Reshaping a nanobody loop against a Sphingomonas PqqD family protein

The target is a PqqD family protein from an unclassified Sphingomonas, and the sequence used here may be just one domain of it. Its binding site combines an exposed strand edge with a neighbouring groove between helices.

Target sequence: MNDMTLDDGSMIARNEALVAAQVGDQAMLMDLDSGAMFQLNRTGARIWELVETPCTLADLIAALERGFPGGGDTLRDDVVAFVAQMRETGLLEISA

Starting nanobody: QVQLVESGGGLVQAGGSLRLSCAASGSISNFYEMGWYRQAPGKQRELVAVIDDGGSTKYADSVEGRSTISSDNAKNTVYLQLSSLKPEDTAVYYCNARGRPPSGFVLLFSYWGQGTQVTVSS

Predicted starting complex, target first:
């Protein structure tokens, strides 16, 4: 059961057992263990770049707000949904 | 965590038939489309057949009339029946399932199986 709650202090890091490729301003990610594959748009690819080194959820959101002004109130919800799915599929690790 | 598990591949004579199965293991069943792709050595992966959650199907021209895709939604399983097999059908066959993207940052979210070899001898 995956019951870790995401909050501003949650530390987000890549799982190192995956294949990633940059295609233009997009990214393709595949987890070779599960077979999960994601094609990320420009914003998603930026998230992937930002978590090359571990960062908190708050820092990630702040960096995205600087890079993509006008994301509005939905940006945080979209980032949380994205990170949660990446954790569920094993592409990201989350810790307190 | 979801995994797609293919089975039913193998060696078969030209003119023969095979049935491939792909089952999704794990707790997630929100796929809106499942299907089969294949890749012969040195070639690009190509669509074979897909079926959506409403039962609509699409087939590649190369297998139209010789293949049938079906699903058992209760088991999260999709089947591909191949008949009148030709040596040109020799390939690794991959199951694919498309899920609903988790956020607006994702253009495509899917799972791929590890593949099952189909070899058609003349």
């Amino acid at each position: 059961m995956n019951d870790m709650t995401l909050d501003d202090g949650s530390m987000i890091a890549r799982n190192e057992a995956l294949v990633a490729a940059q295609v233009g301003d997009q990214a393709m990610l595949m987890d070779l263990d599960s077979g999960a594959m994601f094609q990320l748009n420009r914003t998603g690819a930026r998230i992937w770049e930002l978590v090359e080194t571990p960062c908190t959820l708050a820092d990630l959101i702040a960096a995205l707000e600087r890079g993509f002004p006008g994301g509005g109130d939905t940006l945080r919800d979209d980032v949380v949904a994205f990170v949660a799915q990446m954790r569920e599929t094993g592409l990201l690790e989350i810790s307190a | 965590q979801v995994q797609l598990v293919e089975s039913g591949g193998g060696l078969v004579q030209a003119g023969g038939s095979l049935r491939l199965s792909c089952a999704a293991s794990g707790s997630i069943s929100n796929f809106y489309e499942m299907g089969w792709y294949r890749q012969a050595p040195g070639k690009q992966r190509e669509l074979v057949a897909v079926i959506d959650d409403g039962g609509s199907t699409k087939y590649a021209d190369s297998v139209e009339g010789r293949s049938t895709i079906s699903s058992d939604n209760a088991k999260n399983t999709v089947y591909l029946q191949l008949s009148s097999l030709k040596p040109e059908d020799t390939a690794v066959y991959y199951c694919n399932a498309r899920g609903r993207p988790p956020s607006g940052f994702v253009l495509l979210f899917s799972y791929w199986g590890q593949g099952t070899q189909v070899t058609v001898s003349s």

Numbering runs sequentially along each chain and follows no antibody scheme. Positions from 100 upward belong to the nanobody, and lower ones to the target unless stated otherwise. At the start, the nanobody's CDR3 loop paired with the target's strand around M37 and Q39 and reached across to the helices bearing T43 and F82.

All structures and effects on binding were computed, and none was measured. Each design was made from the best one so far, called the parent.

The first substitution was F105W. The nanobody's F105 lay in the target's groove among T43, G44, I47, D78, V79 and F82, with a backbone hydrogen bond to N41. On this prediction, F105W would make binding weaker. Tryptophan kept that bond and reached L75 but lost G44 and F82, suggesting that its larger ring fitted the groove less well.

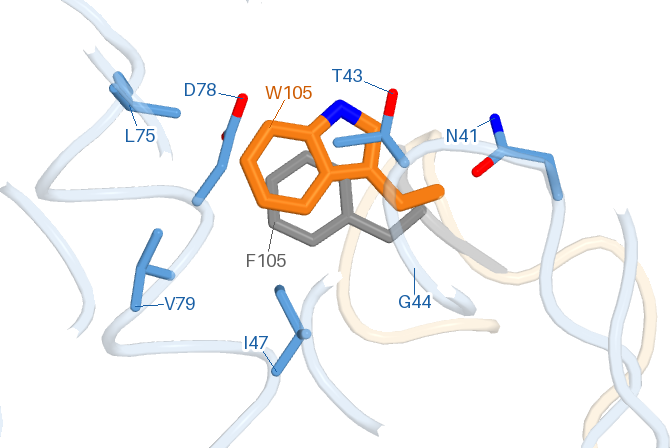
F105W near the target's T43, I47 and L75, with the old side chain gray, the new one orange and target residues blue. Dashes in these pictures mark polar contacts in a single prediction; the text follows the consensus of the predictions, so the two can differ.

S110T altered a residue whose backbone bonded to the target's M37. When it was introduced into the parent, predicted binding was essentially unchanged, and serine was retained. Threonine made the same bond, as might be expected of a contact that needs no particular side chain.

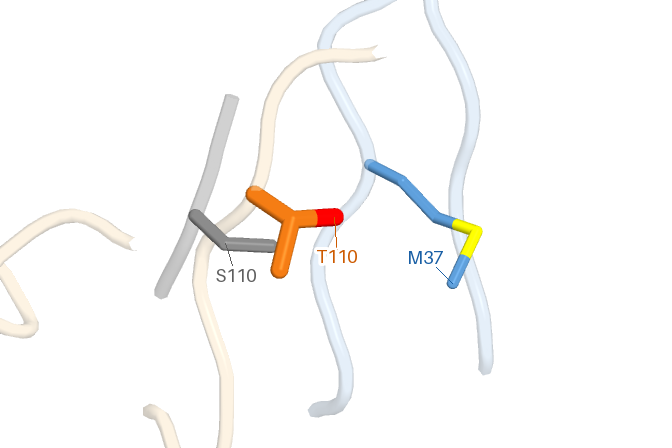
S110T beside the target's M37.

F105H returned to the phenylalanine in the groove. With it introduced, predicted affinity fell sharply, and no reliable binding pose emerged. Histidine is smaller and more polar, and probably made a poor partner for the target's I47, V79 and F82.

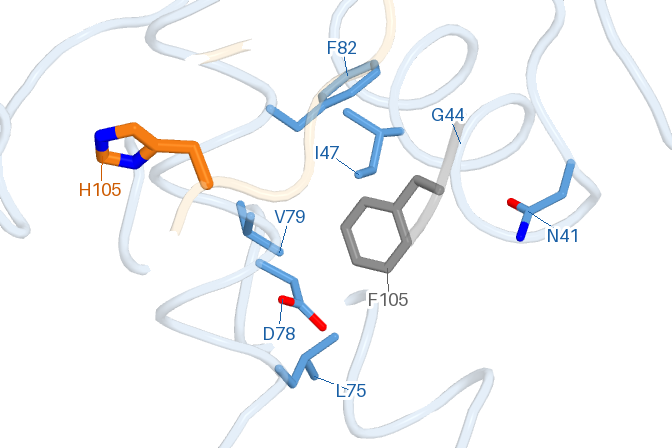
F105H laid onto the parent's pose, near the target's I47, V79 and F82.

Next came S103G with V106E. S103 had touched the target's F82, and V106 both F38 and F82. The prediction was for much weaker binding, with no convincing placement of the nanobody. A charge against two aromatic rings may have been costly, though the added flexibility of glycine could also have mattered.

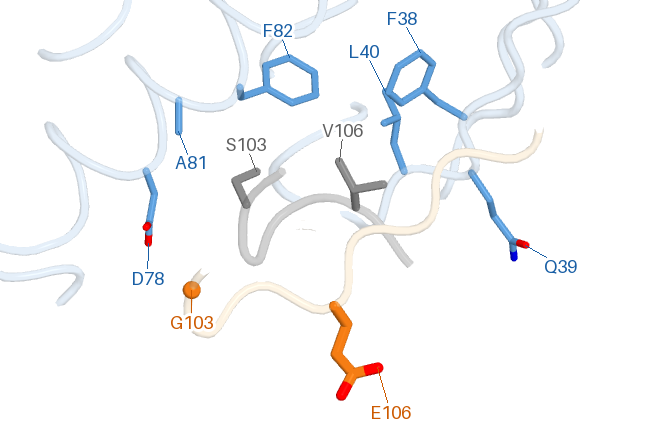
S103G and V106E laid onto the parent's pose, near the target's F38 and F82.

P102R and G104F were then tried together. P102 had rested on the target's Q85, while the backbone of G104 bonded to N41. Modelled binding improved, and this design became the parent. R102 stayed against Q85 and formed a salt bridge with E88, and the backbones of R100 and R102 both bonded to Q85. F104 simply kept the N41 bond. The new charge pair is a plausible explanation, but neither substitution was tested alone.

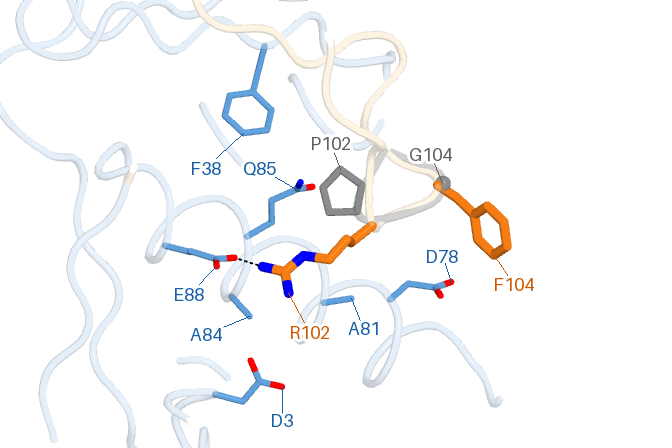
P102R and G104F with the target's D78, Q85 and E88.

L108F and S110R changed two residues whose backbones paired with the target's strand, at Q39 and M37 respectively. Computed affinity dropped steeply. Both bonds survived, and the new side chains leaned on those same residues, but F109 lost T89 and W112 lost M30. The added bulk may have disturbed how the strand sat.

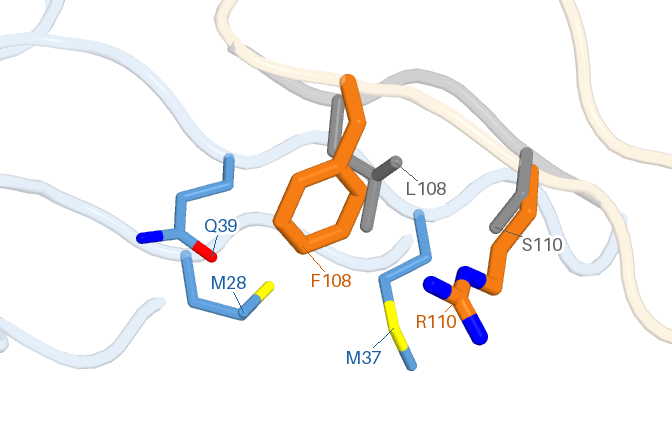
L108F and S110R beside the target's M37 and Q39.

Another design combined P101E and L107I. P101 only grazed the target's Q85, whereas L107 touched Q26, Q39, L40 and N41 and bonded to the Q39 backbone. The pair was predicted to make binding much weaker. Isoleucine lost Q26, glutamate gained nothing, and the bonds from R100 and R102 to Q85 disappeared. Either an acid near the target's acidic helix or the changed branching at 107 could have been responsible.

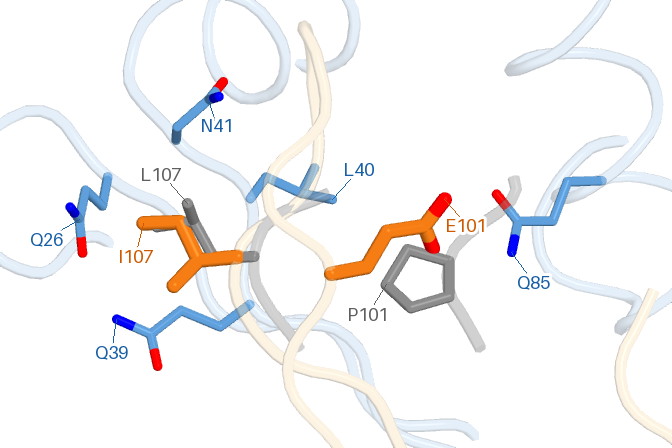
P101E and L107I with the target's Q26, Q39, N41 and Q85.

F105Y and S110Q revisited the groove residue and the backbone partner of the target's M37. When they were introduced, predicted binding stayed about the same, so the parent was kept. Tyrosine reproduced the contacts of phenylalanine, and glutamine kept the backbone bond while resting on M37. The groove seemed to accept a six-membered aromatic ring even with a hydroxyl attached.

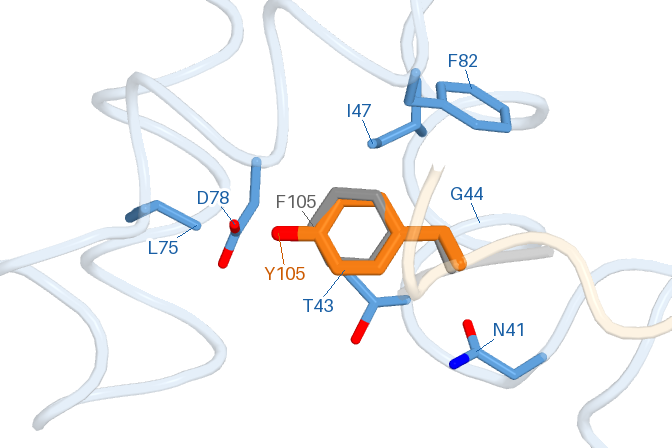
F105Y among the target's T43, I47, D78 and F82.

V106E was next tried alone, replacing the valine against the target's F38 and F82. Predicted affinity fell a long way. The pose shifted, with E106 moving to N41, F104 meeting T43 and F68, and R102 losing its packing and hydrogen bond at Q85. Glutamate apparently could not take valine's hydrophobic place, and in this parent the rearrangement did not compensate.

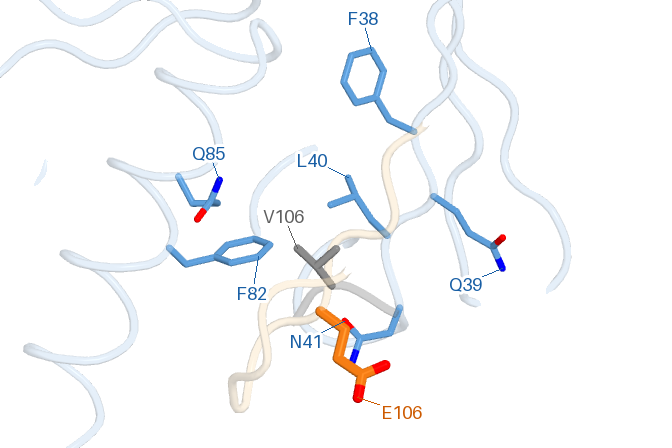
V106E with the target's F38, N41 and F82.

R102Q and S103Y replaced the arginine paired with the target's E88 and the serine on F82. On this prediction, they would weaken binding greatly. Q102 found D78, A81 and F82 but could form no salt bridge, and Y103 left F82 and merely brushed N41. Both the lost charge and the bulk at 103 are possible causes.

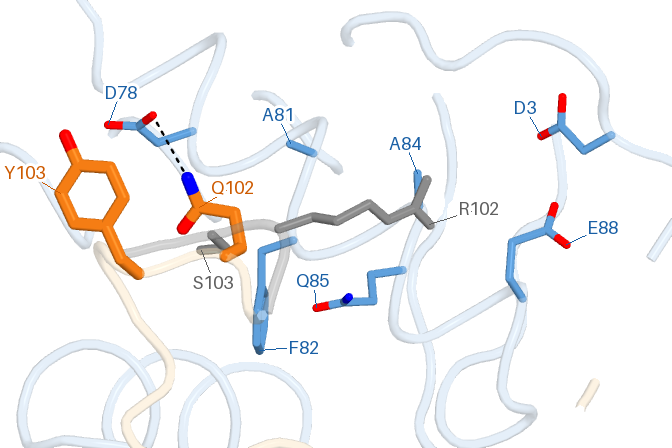
R102Q and S103Y near the target's D78, F82 and E88.

L108I was a small change to the residue bonded to the backbone of the target's Q39. When it was introduced, modelled binding was greatly weakened. Isoleucine kept the bond and packed against Q39, while L107 lost Q26. These modest differences do not explain so large an effect.

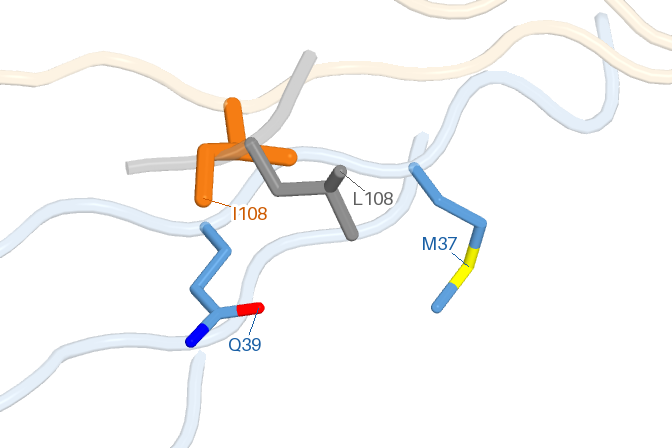
L108I beside the target's M37 and Q39.

V106E was then paired with F109Y. Both original residues touched the target's F38, with V106 also on F82 and F109 on Q85 and T89. Computed affinity fell sharply. The pose shifted and E106 went to N41, while Y109 held F38 and T89 but lost Q85. Since V106E alone had done similar damage, this said little about tyrosine.

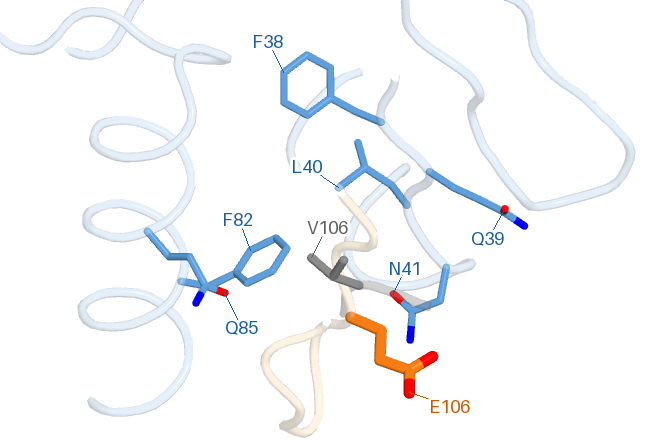
V106E near the target's F38, N41 and F82.

S103Y and F105L changed two residues that touched the target's F82, one of them the groove's occupant. The prediction was far weaker binding, without a dependable pose. Leucine may have filled the groove poorly, but S103Y had already appeared in another weakened design, so the cause remained open.

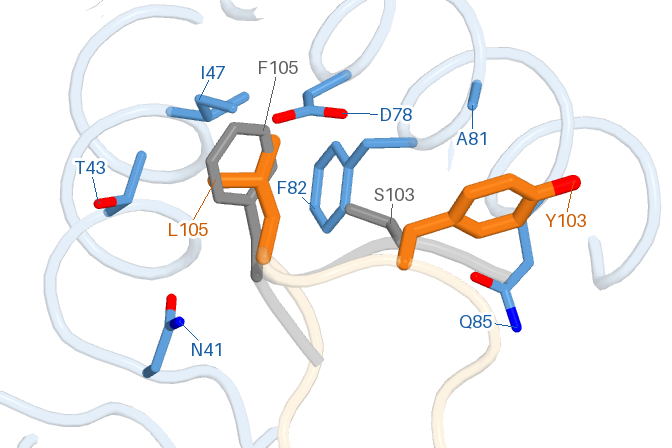
S103Y and F105L with the target's T43, I47 and F82.

S103Q and F104Y altered the serine on the target's F82 and its neighbour, whose backbone bonded to N41. With both in place, predicted binding was severely weakened and the nanobody had no well-defined position. This turn of the loop may have had little room for larger residues, though there were no contacts to check that against.

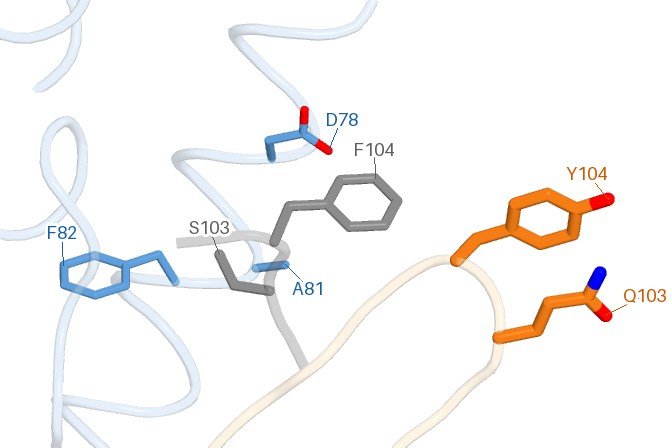
S103Q and F104Y laid onto the parent's pose, near the target's D78, A81 and F82.

R102F and Y111P replaced the partner of the target's Q85 and E88 and a tyrosine resting on A36. Expected affinity fell steeply, again with no trustworthy pose. Phenylalanine cannot form a salt bridge, and proline tends to distort strands, so either could have contributed.

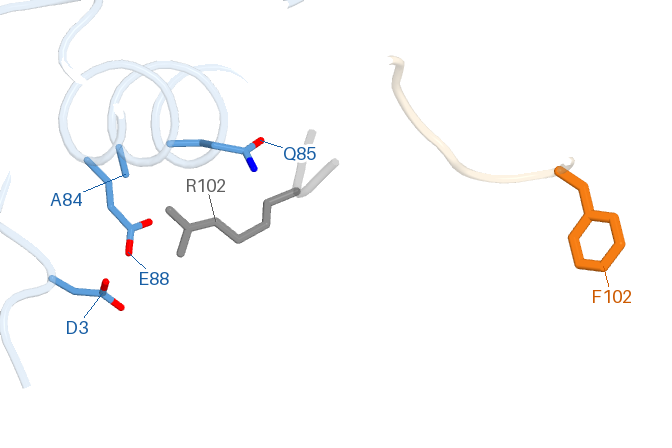
R102F laid onto the parent's pose, near the target's Q85 and E88.

S103D and L107I changed the serine on the target's F82 and the leuc­ine spanning Q26, Q39, L40 and N41. On this prediction, binding would be much weaker. Both new residues kept their contacts, although R102 stopped packing on Q85 and F109 lost T89. Aspartate may have been unwelcome near the target's D78, but L107I had now featured in two large losses and was also suspect.

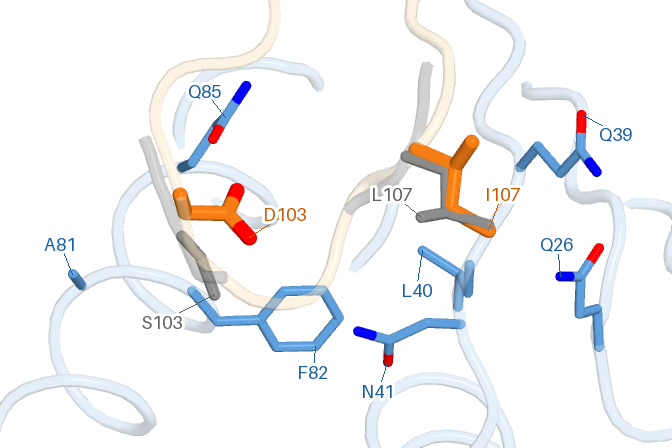
S103D and L107I with the target's Q39, N41 and F82.

F109I replaced the ring lying across the target's F38, Q85 and T89. When it was introduced, predicted binding was weakened. Isoleucine held only F38, and was probably too short to bridge from strand to helix.

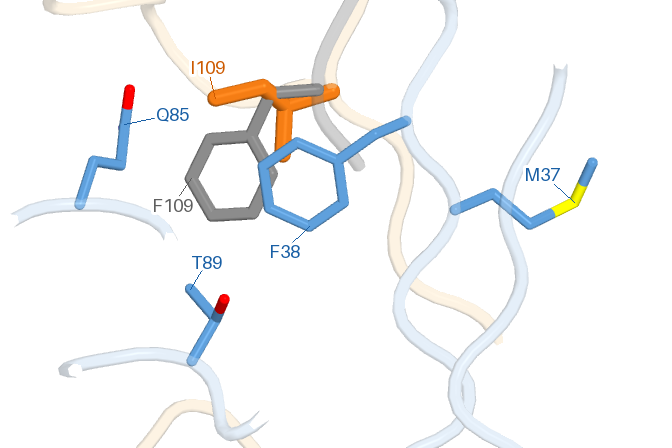
F109I with the target's F38, Q85 and T89.

P101R changed the proline that scarcely reached the target's Q85. Modelled affinity rose, and this design became the parent. R101 lay against A81, F82 and Q85, and the pose shifted, bringing F104 onto T43 and F68 and moving V106 to N41. The backbone bonds from R100 and R102 to Q85 were lost. Arginine's long side chain, perhaps with the freedom gained by removing proline, seems to have let the loop settle differently along the helix.

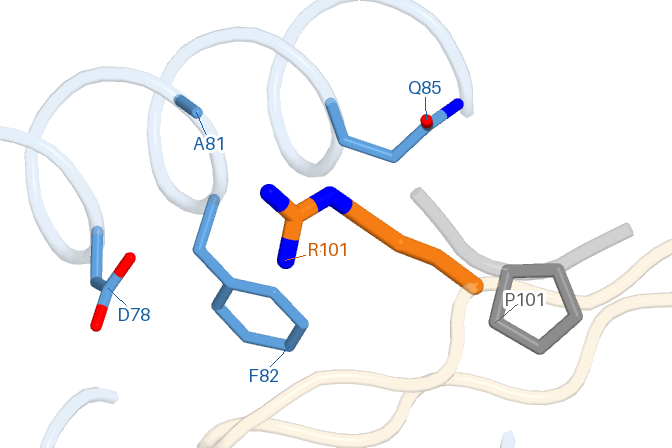
P101R with the target's A81, F82 and Q85.

S103G and V106E were then tried on this parent, where S103 had no stable target contact and V106 touched and hydrogen-bonded to the target's N41. The pair was predicted to strengthen binding and was carried forward. E106 kept the N41 contacts, and G103 just brushed that residue. The same pair had greatly weakened the starting design's predicted binding, but position 106 had since left F38 and F82, so a charge there probably no longer sacrificed hydrophobic packing. The contacts did not reveal which substitution supplied the gain.

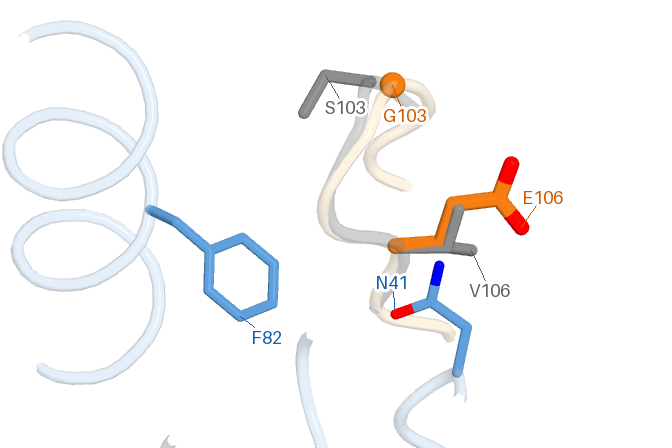
S103G and V106E near the target's N41 and F82.

This was the best design overall, carrying P101R, P102R, S103G, G104F and V106E. It had a confidently modelled interface and far stronger predicted binding than the start.

Final nanobody: QVQLVESGGGLVQAGGSLRLSCAASGSISNFYEMGWYRQAPGKQRELVAVIDDGGSTKYADSVEGRSTISSDNAKNTVYLQLSSLKPEDTAVYYCNARGRRRGFFELLFSYWGQGTQVTVSS

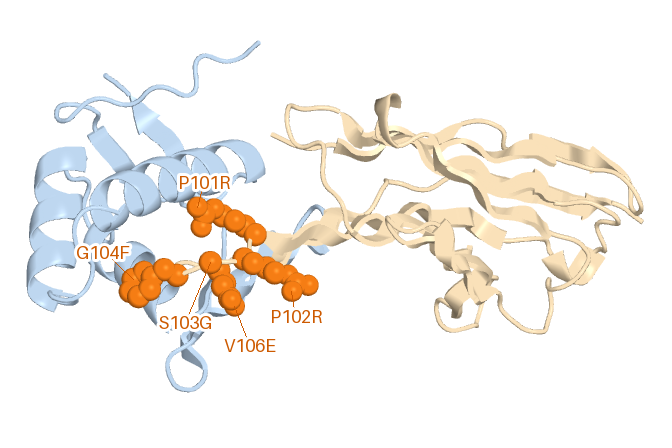
The final complex, with the target pale blue, the nanobody pale orange and side chains that differ from the start as orange spheres.

For this target, the predictions favor a loop that pairs its backbone with M37, Q39 and N41 and covers the adjacent hydrophobic surface. Position 105 suited phenylalanine, or apparently tyrosine, in the groove by I47, V79 and F82, and tryptophan and histidine are best avoided there. In the final pose, F104 covered T43, F68 and L75, L107 nestled among F38, L40, F82, T89 and L91, and the ring of F109 joined F38 to T89.

Along the helix, the predictions favor arginine at 101, against F82 and Q85. Arginine at 102 arrived with F104 in an improved design, although its salt bridge was not among the final contacts. Position 110 tolerated threonine and glutamine, while 108 was best left as leucine. Designs with isoleucine at 107, proline at 111 or anything larger than serine at 103 fared badly, though always with a second substitution present. Glutamate at 106 was favored only alongside G103 and after R101 had reseated the loop, so the predictions argue against a charge there while that position still packs on F38 and F82.